# Side-chain chemistry at an antibody interface with an acyl-CoA thioesterase

The site on this acyl-CoA thioesterase from Halobacteriales is chemically mixed and made largely of loops. An antibody Fv must cover aromatic rings and a methionine while accommodating neighbouring arginines and polar backbone groups, which are costly to bury without partners. All structures and binding effects described here are inferred by computation, not observed in experiments.

Target sequence: MEEIFENRVRFAETDMQGIVFYGNYLTYQDETVSEYLRRIGYGYATMEAADWDVHVVGVDLDYRGQATFGDVVGNAIRVTAIGDASITYEYAAHRKPETDDEEPELLAEGTLTHVAVDAATGSPTTVPEGFREAVAGFQEEAPDR

Starting Fv: VH: EVKLVESEGGLVQPGSSMKFSCTASGFTFGEDVMAWVRQVPGKGLEWVANIYGNGDRKDYLDSLKSRFIISRDNAKNILYLQMSSLKSEDTATYYCARLSMGGAMDYWGQGTTLTVSS VL: DIVMTQSQKFMSTSVGDRVSVTCKASQNINDDVAWYQQKPGQSPKALIYSASTRYSGVPDRFTGSGSGTDFTLTINNVQSEDLAYFCQQDYTRRFTFGGGTKLEIK

Numbering is sequential along each chain, and residues labelled heavy or light belong to the antibody. Each design is built on and compared with the working design, the best so far.

## 1. Heavy 57 and 100, light 90 and 93

Changing heavy Arg57 to Asn, heavy Ser100 to Tyr, light Asp90 to Ile and light Arg93 to Tyr makes predicted affinity fall sharply. Heavy Arg57 originally hydrogen-bonds to the backbone of target Gln17. Light Arg93 lies against target Phe69, bonds to its backbone and forms salt bridges with target Asp71 and Glu98. Losing these arginines may be responsible, but the new complex cannot be modelled reliably.

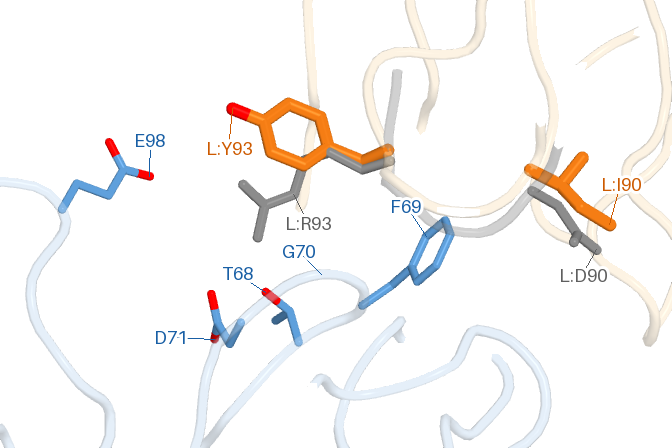
Light Arg93 to Tyr and Asp90 to Ile near target Phe69, Asp71 and Glu98, with old side chains gray, new ones orange and target residues blue. In every panel, a dashed line is a polar contact in that particular model; the text counts only contacts that most of the models share.

## 2. Heavy 102, light 30

With heavy Gly102 to Tyr and light Asn30 to Asp, predicted binding is stronger, and this becomes the working design. Heavy 102 only grazes target Phe11 before and after, and light 30 has no stable contact, so direct interactions do not explain the gain.

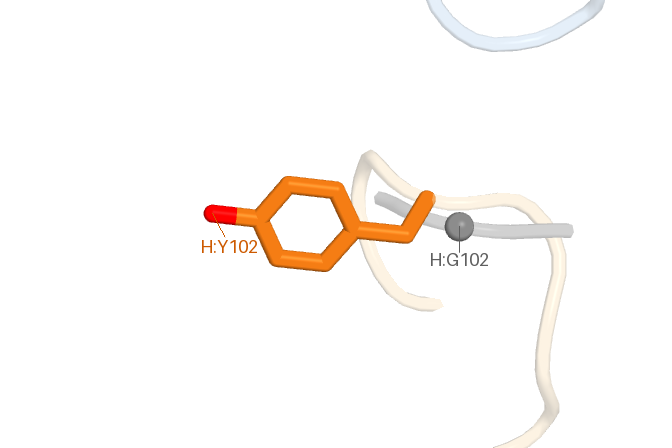
Heavy Gly102 to Tyr, with no target residue close enough to be drawn.

## 3. Heavy 102 and 103, light 92 and 93

Heavy Tyr102 to Leu, heavy Gly103 to Leu, light Thr92 to Ser and light Arg93 to Ile are together predicted to be very harmful. No dependable binding geometry emerges. Only light Arg93 had substantial contacts, and isoleucine cannot reproduce its salt bridge to target Asp71.

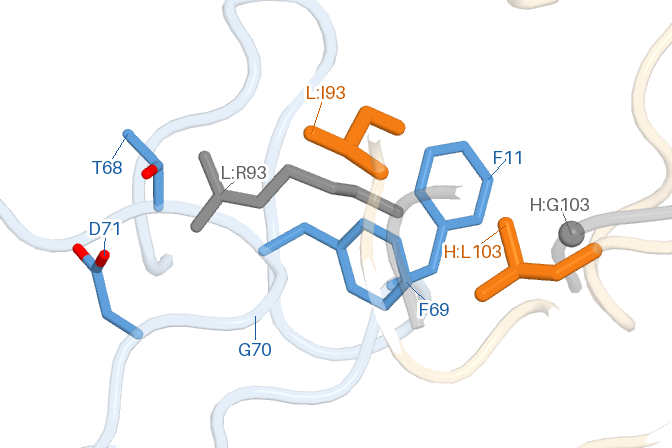
Light Arg93 to Ile and heavy Gly103 to Leu, with target Phe11, Phe69 and Asp71.

## 4. Light 32 and 91

The design with light Asp32 to Glu and light Tyr91 to Gly is inferior by the score. Glutamate keeps the salt bridge to target Arg10 and adds packing, while glycine gives up the ring that rested on target Arg8. That lost cover is the likelier cost.

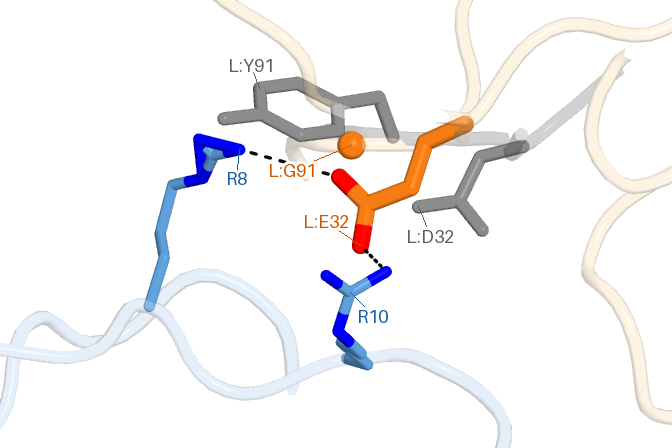
Light Asp32 to Glu and Tyr91 to Gly, with target Arg8 and Arg10.

## 5. Light 32 and 93

For light Asp32 to Phe with light Arg93 to Lys, the predicted effect is negative. Phenylalanine lies against target Arg8 and Arg10 but forfeits the salt bridge. Lysine still contacts target Phe69, without arginine's hydrogen bond or its bridge to target Asp71. Packing apparently fails to repay the combined polar losses.

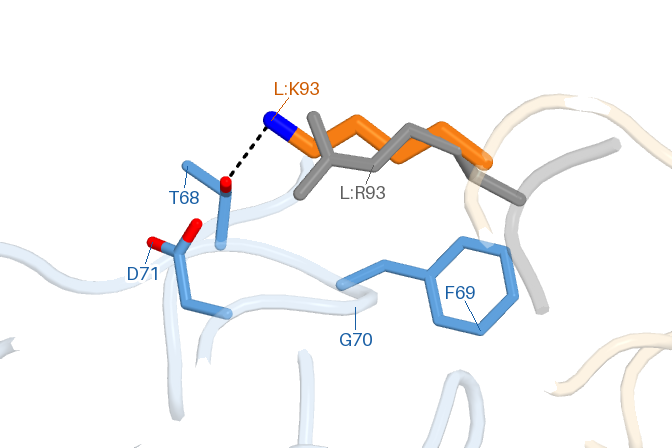
Light Arg93 to Lys beside target Phe69 and Asp71.

## 6. Heavy 100 and 103, light 91 and 93

Predicted binding is much weaker with heavy Ser100 to Arg, heavy Gly103 to Asn, light Tyr91 to Pro and light Arg93 to Tyr. The Fv's placement is uncertain. The heavy positions were marginal to the interface, so removing the light side chains that engaged target Arg8 and Phe69 is a plausible cause.

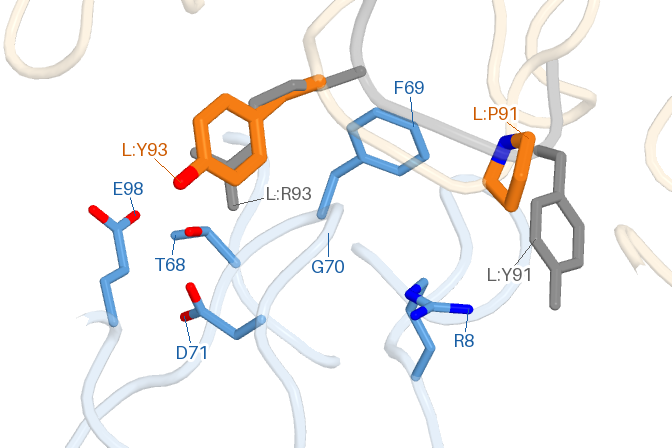
Light Arg93 to Tyr and Tyr91 to Pro, with target Arg8, Phe69 and Asp71.

## 7. Heavy 31 and 54, light 92 and 93

On changing heavy Glu31 to Leu, heavy Asn54 to Ser, light Thr92 to Met and light Arg93 to His, predicted affinity falls. The replaced residues served target Met16, Gln17 and Phe69, and the new contacts cannot be assigned with confidence. Histidine, shorter and mostly neutral, may be a poor substitute for arginine near target Asp71.

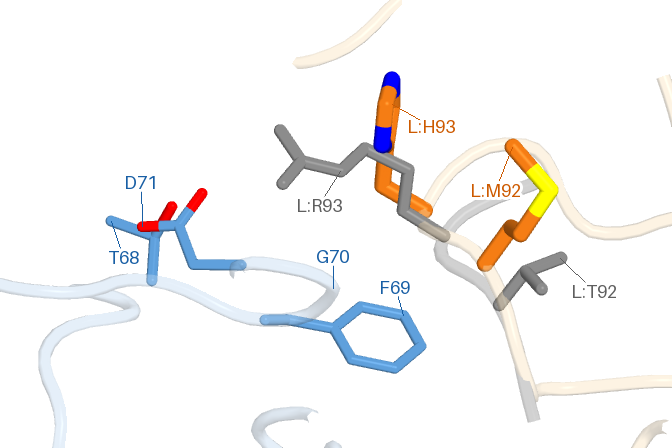
Light Arg93 to His and Thr92 to Met near target Phe69 and Asp71.

## 8. Heavy 101, light 32, 90 and 93

Heavy Met101 to His, light Asp32 to Glu, light Asp90 to Ile and light Arg93 to Lys are jointly predicted to be helpful, and all are carried forward. Where methionine only brushed target Ala12, histidine packs against it and hydrogen-bonds to its backbone. Glutamate adds packing to the salt bridge with target Arg10, and isoleucine removes a charge at the edge of target Phe69. These gains may offset the polar contacts that lysine again gives up, though no change is isolated.

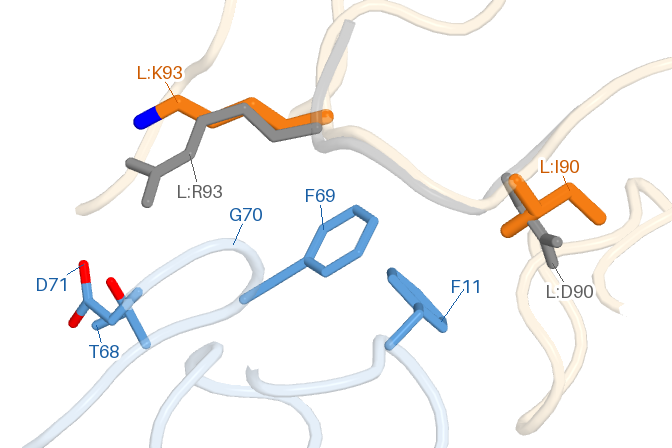
Light Arg93 to Lys and Asp90 to Ile, with target Phe11, Phe69 and Asp71.

## 9. Heavy 32, light 94

The combination of heavy Asp32 to Tyr and light Arg94 to His is superior by the score and becomes the working design. The aspartate only skimmed target Met16, and neither new residue contacts the target consistently. The contacts leave this gain unexplained.

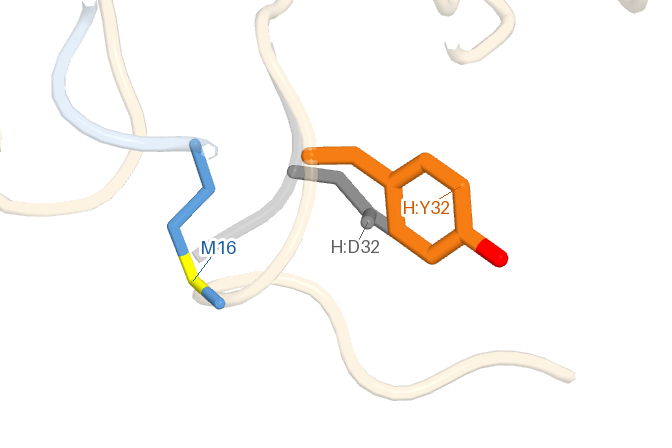
Heavy Asp32 to Tyr near target Met16.

## 10. Heavy 33 and 54, light 91 and 95

With heavy Val33 to Ile, heavy Asn54 to Ser, light Tyr91 to Val and light Phe95 to Trp, predicted binding is weaker. Isoleucine and tryptophan add packing on target Met16 and Phe11, respectively. Serine keeps the hydrogen bonds to target Gln17 but not the packing, and valine loses both the packing and a backbone hydrogen bond that light Tyr91 now makes with target Arg8. The losses seem to outweigh the added bulk.

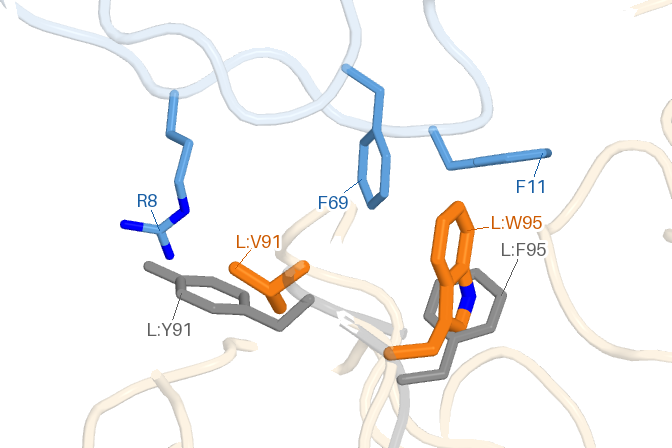
Light Tyr91 to Val and Phe95 to Trp, with target Arg8, Phe11 and Phe69.

## 11. Heavy 53 and 54, light 90 and 91

Heavy Gly53 to Asp, heavy Asn54 to Arg, light Ile90 to Met and light Tyr91 to Ser have a strongly negative predicted effect. Aspartate preserves the backbone bond to target Met16, but arginine drops the hydrogen bonds to target Gln17 and serine scarcely reaches target Arg8. Weakening both chains' contacts at once may explain the large drop.

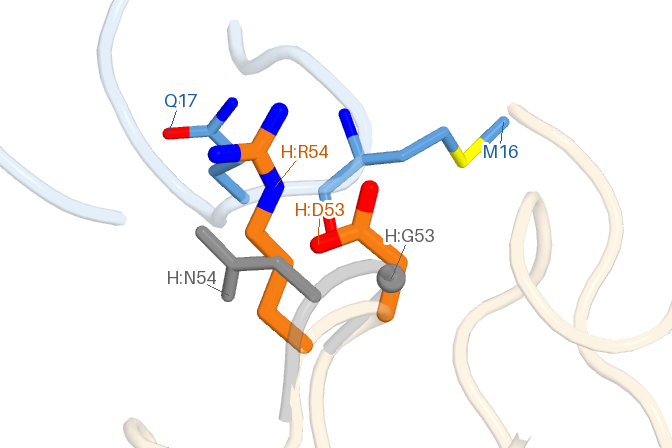
Heavy Gly53 to Asp and Asn54 to Arg beside target Met16 and Gln17.

## 12. Heavy 33, 53 and 57, light 95

Predicted affinity falls with heavy Val33 to Thr, heavy Gly53 to Pro, heavy Arg57 to Leu and light Phe95 to Arg. All four still pack against the target. However, proline, which has no backbone NH, loses the bond to target Met16, and both heavy 57 and the unchanged heavy Asn54 stop bonding to target Gln17. This target loop appears to need polar partners as well as cover.

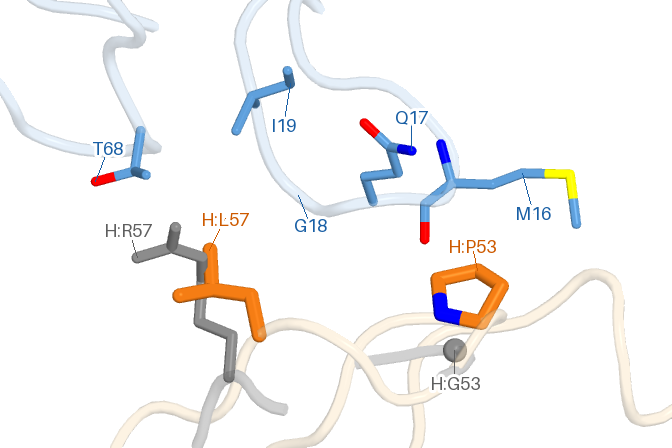
Heavy Arg57 to Leu and Gly53 to Pro, with target Met16, Gln17, Gly18 and Thr68.

## 13. Heavy 57, light 95

Pairing heavy Arg57 to Lys with light Phe95 to His is predicted to be harmful. Lysine retains the charge and the contact with target Thr68, but not the bond to the target Gln17 backbone. The smaller, more polar histidine largely withdraws from target Phe69. Either loss could account for the result.

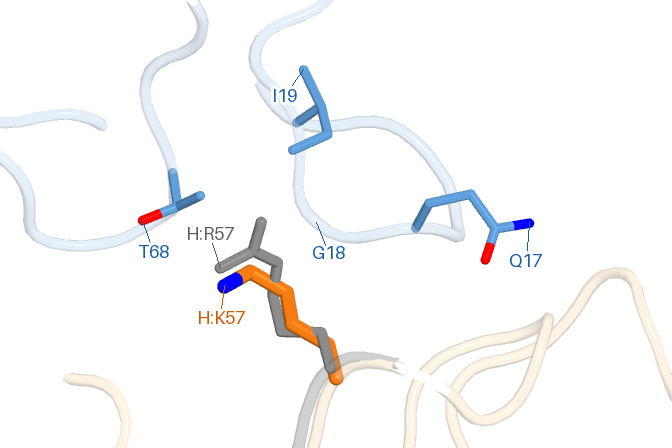
Heavy Arg57 to Lys near target Gln17 and Thr68.

## 14. Heavy 33, light 93

The design with heavy Val33 to Tyr and light Lys93 to Met is far inferior by the score. Tyrosine adds hydrogen bonds to target Thr14, Asp15 and Gly18, and methionine packs against target Phe11 as well as Phe69. Yet heavy His101 loses its hold on target Ala12. The large ring may disturb the fit, or the lost positive charge may matter.

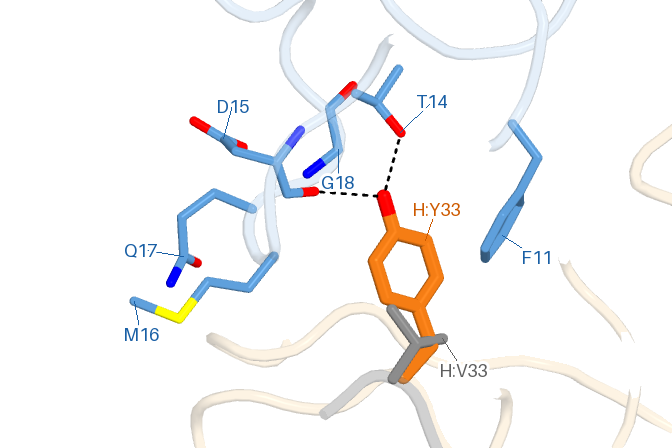
Heavy Val33 to Tyr among target Phe11, Thr14, Asp15, Met16 and Gly18.

## 15. Heavy 52, light 32

Changing heavy Tyr52 to Phe and light Glu32 to Trp makes predicted binding much weaker. Phenylalanine keeps tyrosine's packing on target Phe11 and Met16 to Gly18. Tryptophan lies along target Arg8 to Arg10 but cannot form the salt bridges that glutamate now makes with both arginines. Lost charge pairing is the more evident cause, although the missing hydroxyl is not tested alone.

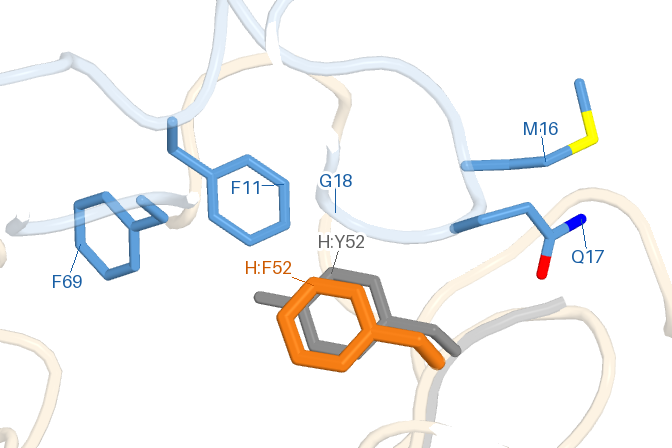
Heavy Tyr52 to Phe, with target Phe11, Met16, Gln17 and Gly18.

## 16. Heavy 101 and 102, light 32 and 90

For heavy His101 to Met, heavy Tyr102 to Asp, light Glu32 to Asp and light Ile90 to Asp, the predicted effect is negative. Both heavy positions lose their packing on target Ala12, and histidine's hydrogen bond disappears. The shorter acid at light 32 bridges to target Arg10 but not Arg8. Three of these changes reverse design 8, consistent with their joint value there.

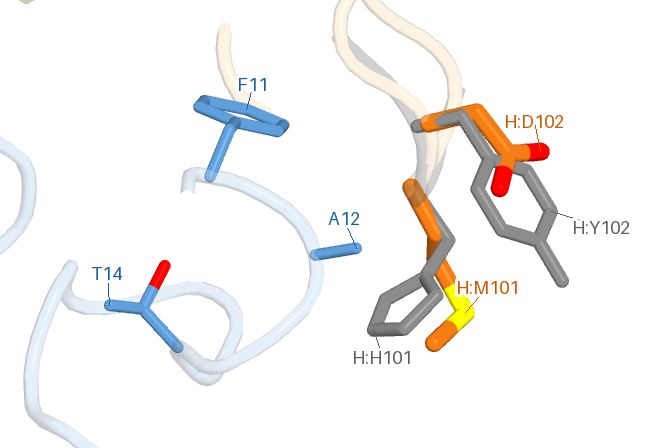
Heavy His101 to Met and Tyr102 to Asp near target Phe11, Ala12 and Thr14.

## 17. Heavy 52 and 103, light 32 and 91

Predicted affinity falls steeply with heavy Tyr52 to Phe, heavy Gly103 to Phe, light Glu32 to Gln and light Tyr91 to Gly. No trustworthy arrangement is found. Removing both the acid and the ring that engaged target Arg8 and Arg10 probably contributes.

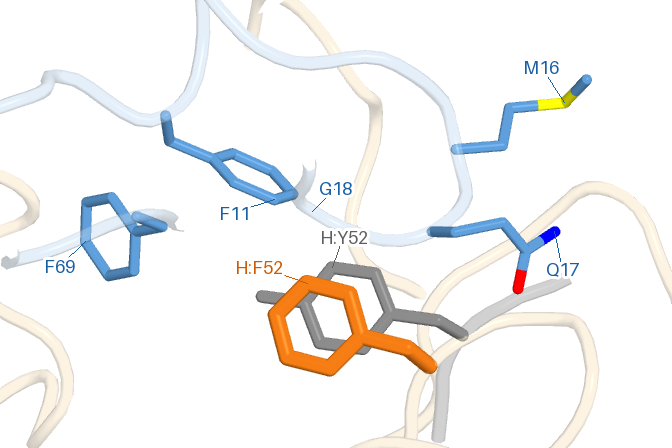
Heavy Tyr52 to Phe, with target Phe11, Met16 to Gly18 and Phe69.

## The final design

Design 9 is the best overall, with much stronger predicted binding than the starting Fv and an interface modelled with moderate confidence. It carries heavy Tyr32, His101 and Tyr102, and light Asp30, Glu32, Ile90, Lys93 and His94.

Final Fv: VH: EVKLVESEGGLVQPGSSMKFSCTASGFTFGEYVMAWVRQVPGKGLEWVANIYGNGDRKDYLDSLKSRFIISRDNAKNILYLQMSSLKSEDTATYYCARLSHYGAMDYWGQGTTLTVSS VL: DIVMTQSQKFMSTSVGDRVSVTCKASQNIDDEVAWYQQKPGQSPKALIYSASTRYSGVPDRFTGSGSGTDFTLTINNVQSEDLAYFCQQIYTKHFTFGGGTKLEIK

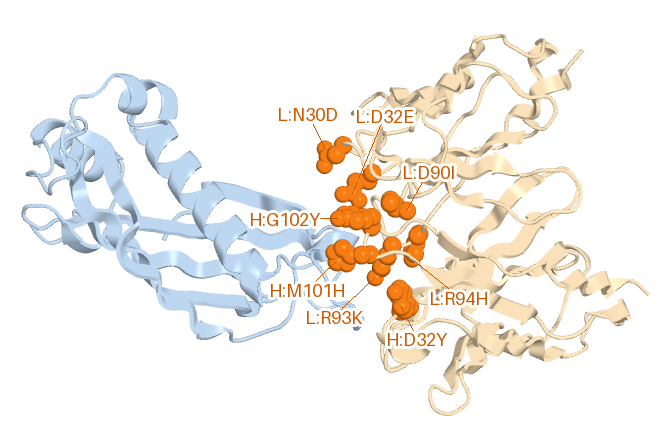
The final complex, with the target pale blue, the Fv pale orange and side chains that differ from the start as orange spheres.

## What the predictions favor at this site

Because changes always come in groups, these preferences are inferences. For target Arg8 and Arg10, the predictions favor acids at light 31 and 32, with glutamate at 32 reaching both, and tyrosine at light 91. For target Phe69, they favor light Phe95 and a long cation at light 93.

The heavy chain covers target Phe11 with Val33, Tyr52 and Leu99, and meets target Ala12 with His101 and Tyr102. Heavy Glu31 rests on target Met16, while heavy Gly53, Asn54 and Arg57 supply the hydrogen bonds that target Met16 and Gln17 appear to need.

The predictions argue against shrinking light 91, removing the charge at light 32 or 93, and placing a large ring at heavy 33. More broadly, they disfavor trading an established salt bridge or hydrogen bond for packing alone.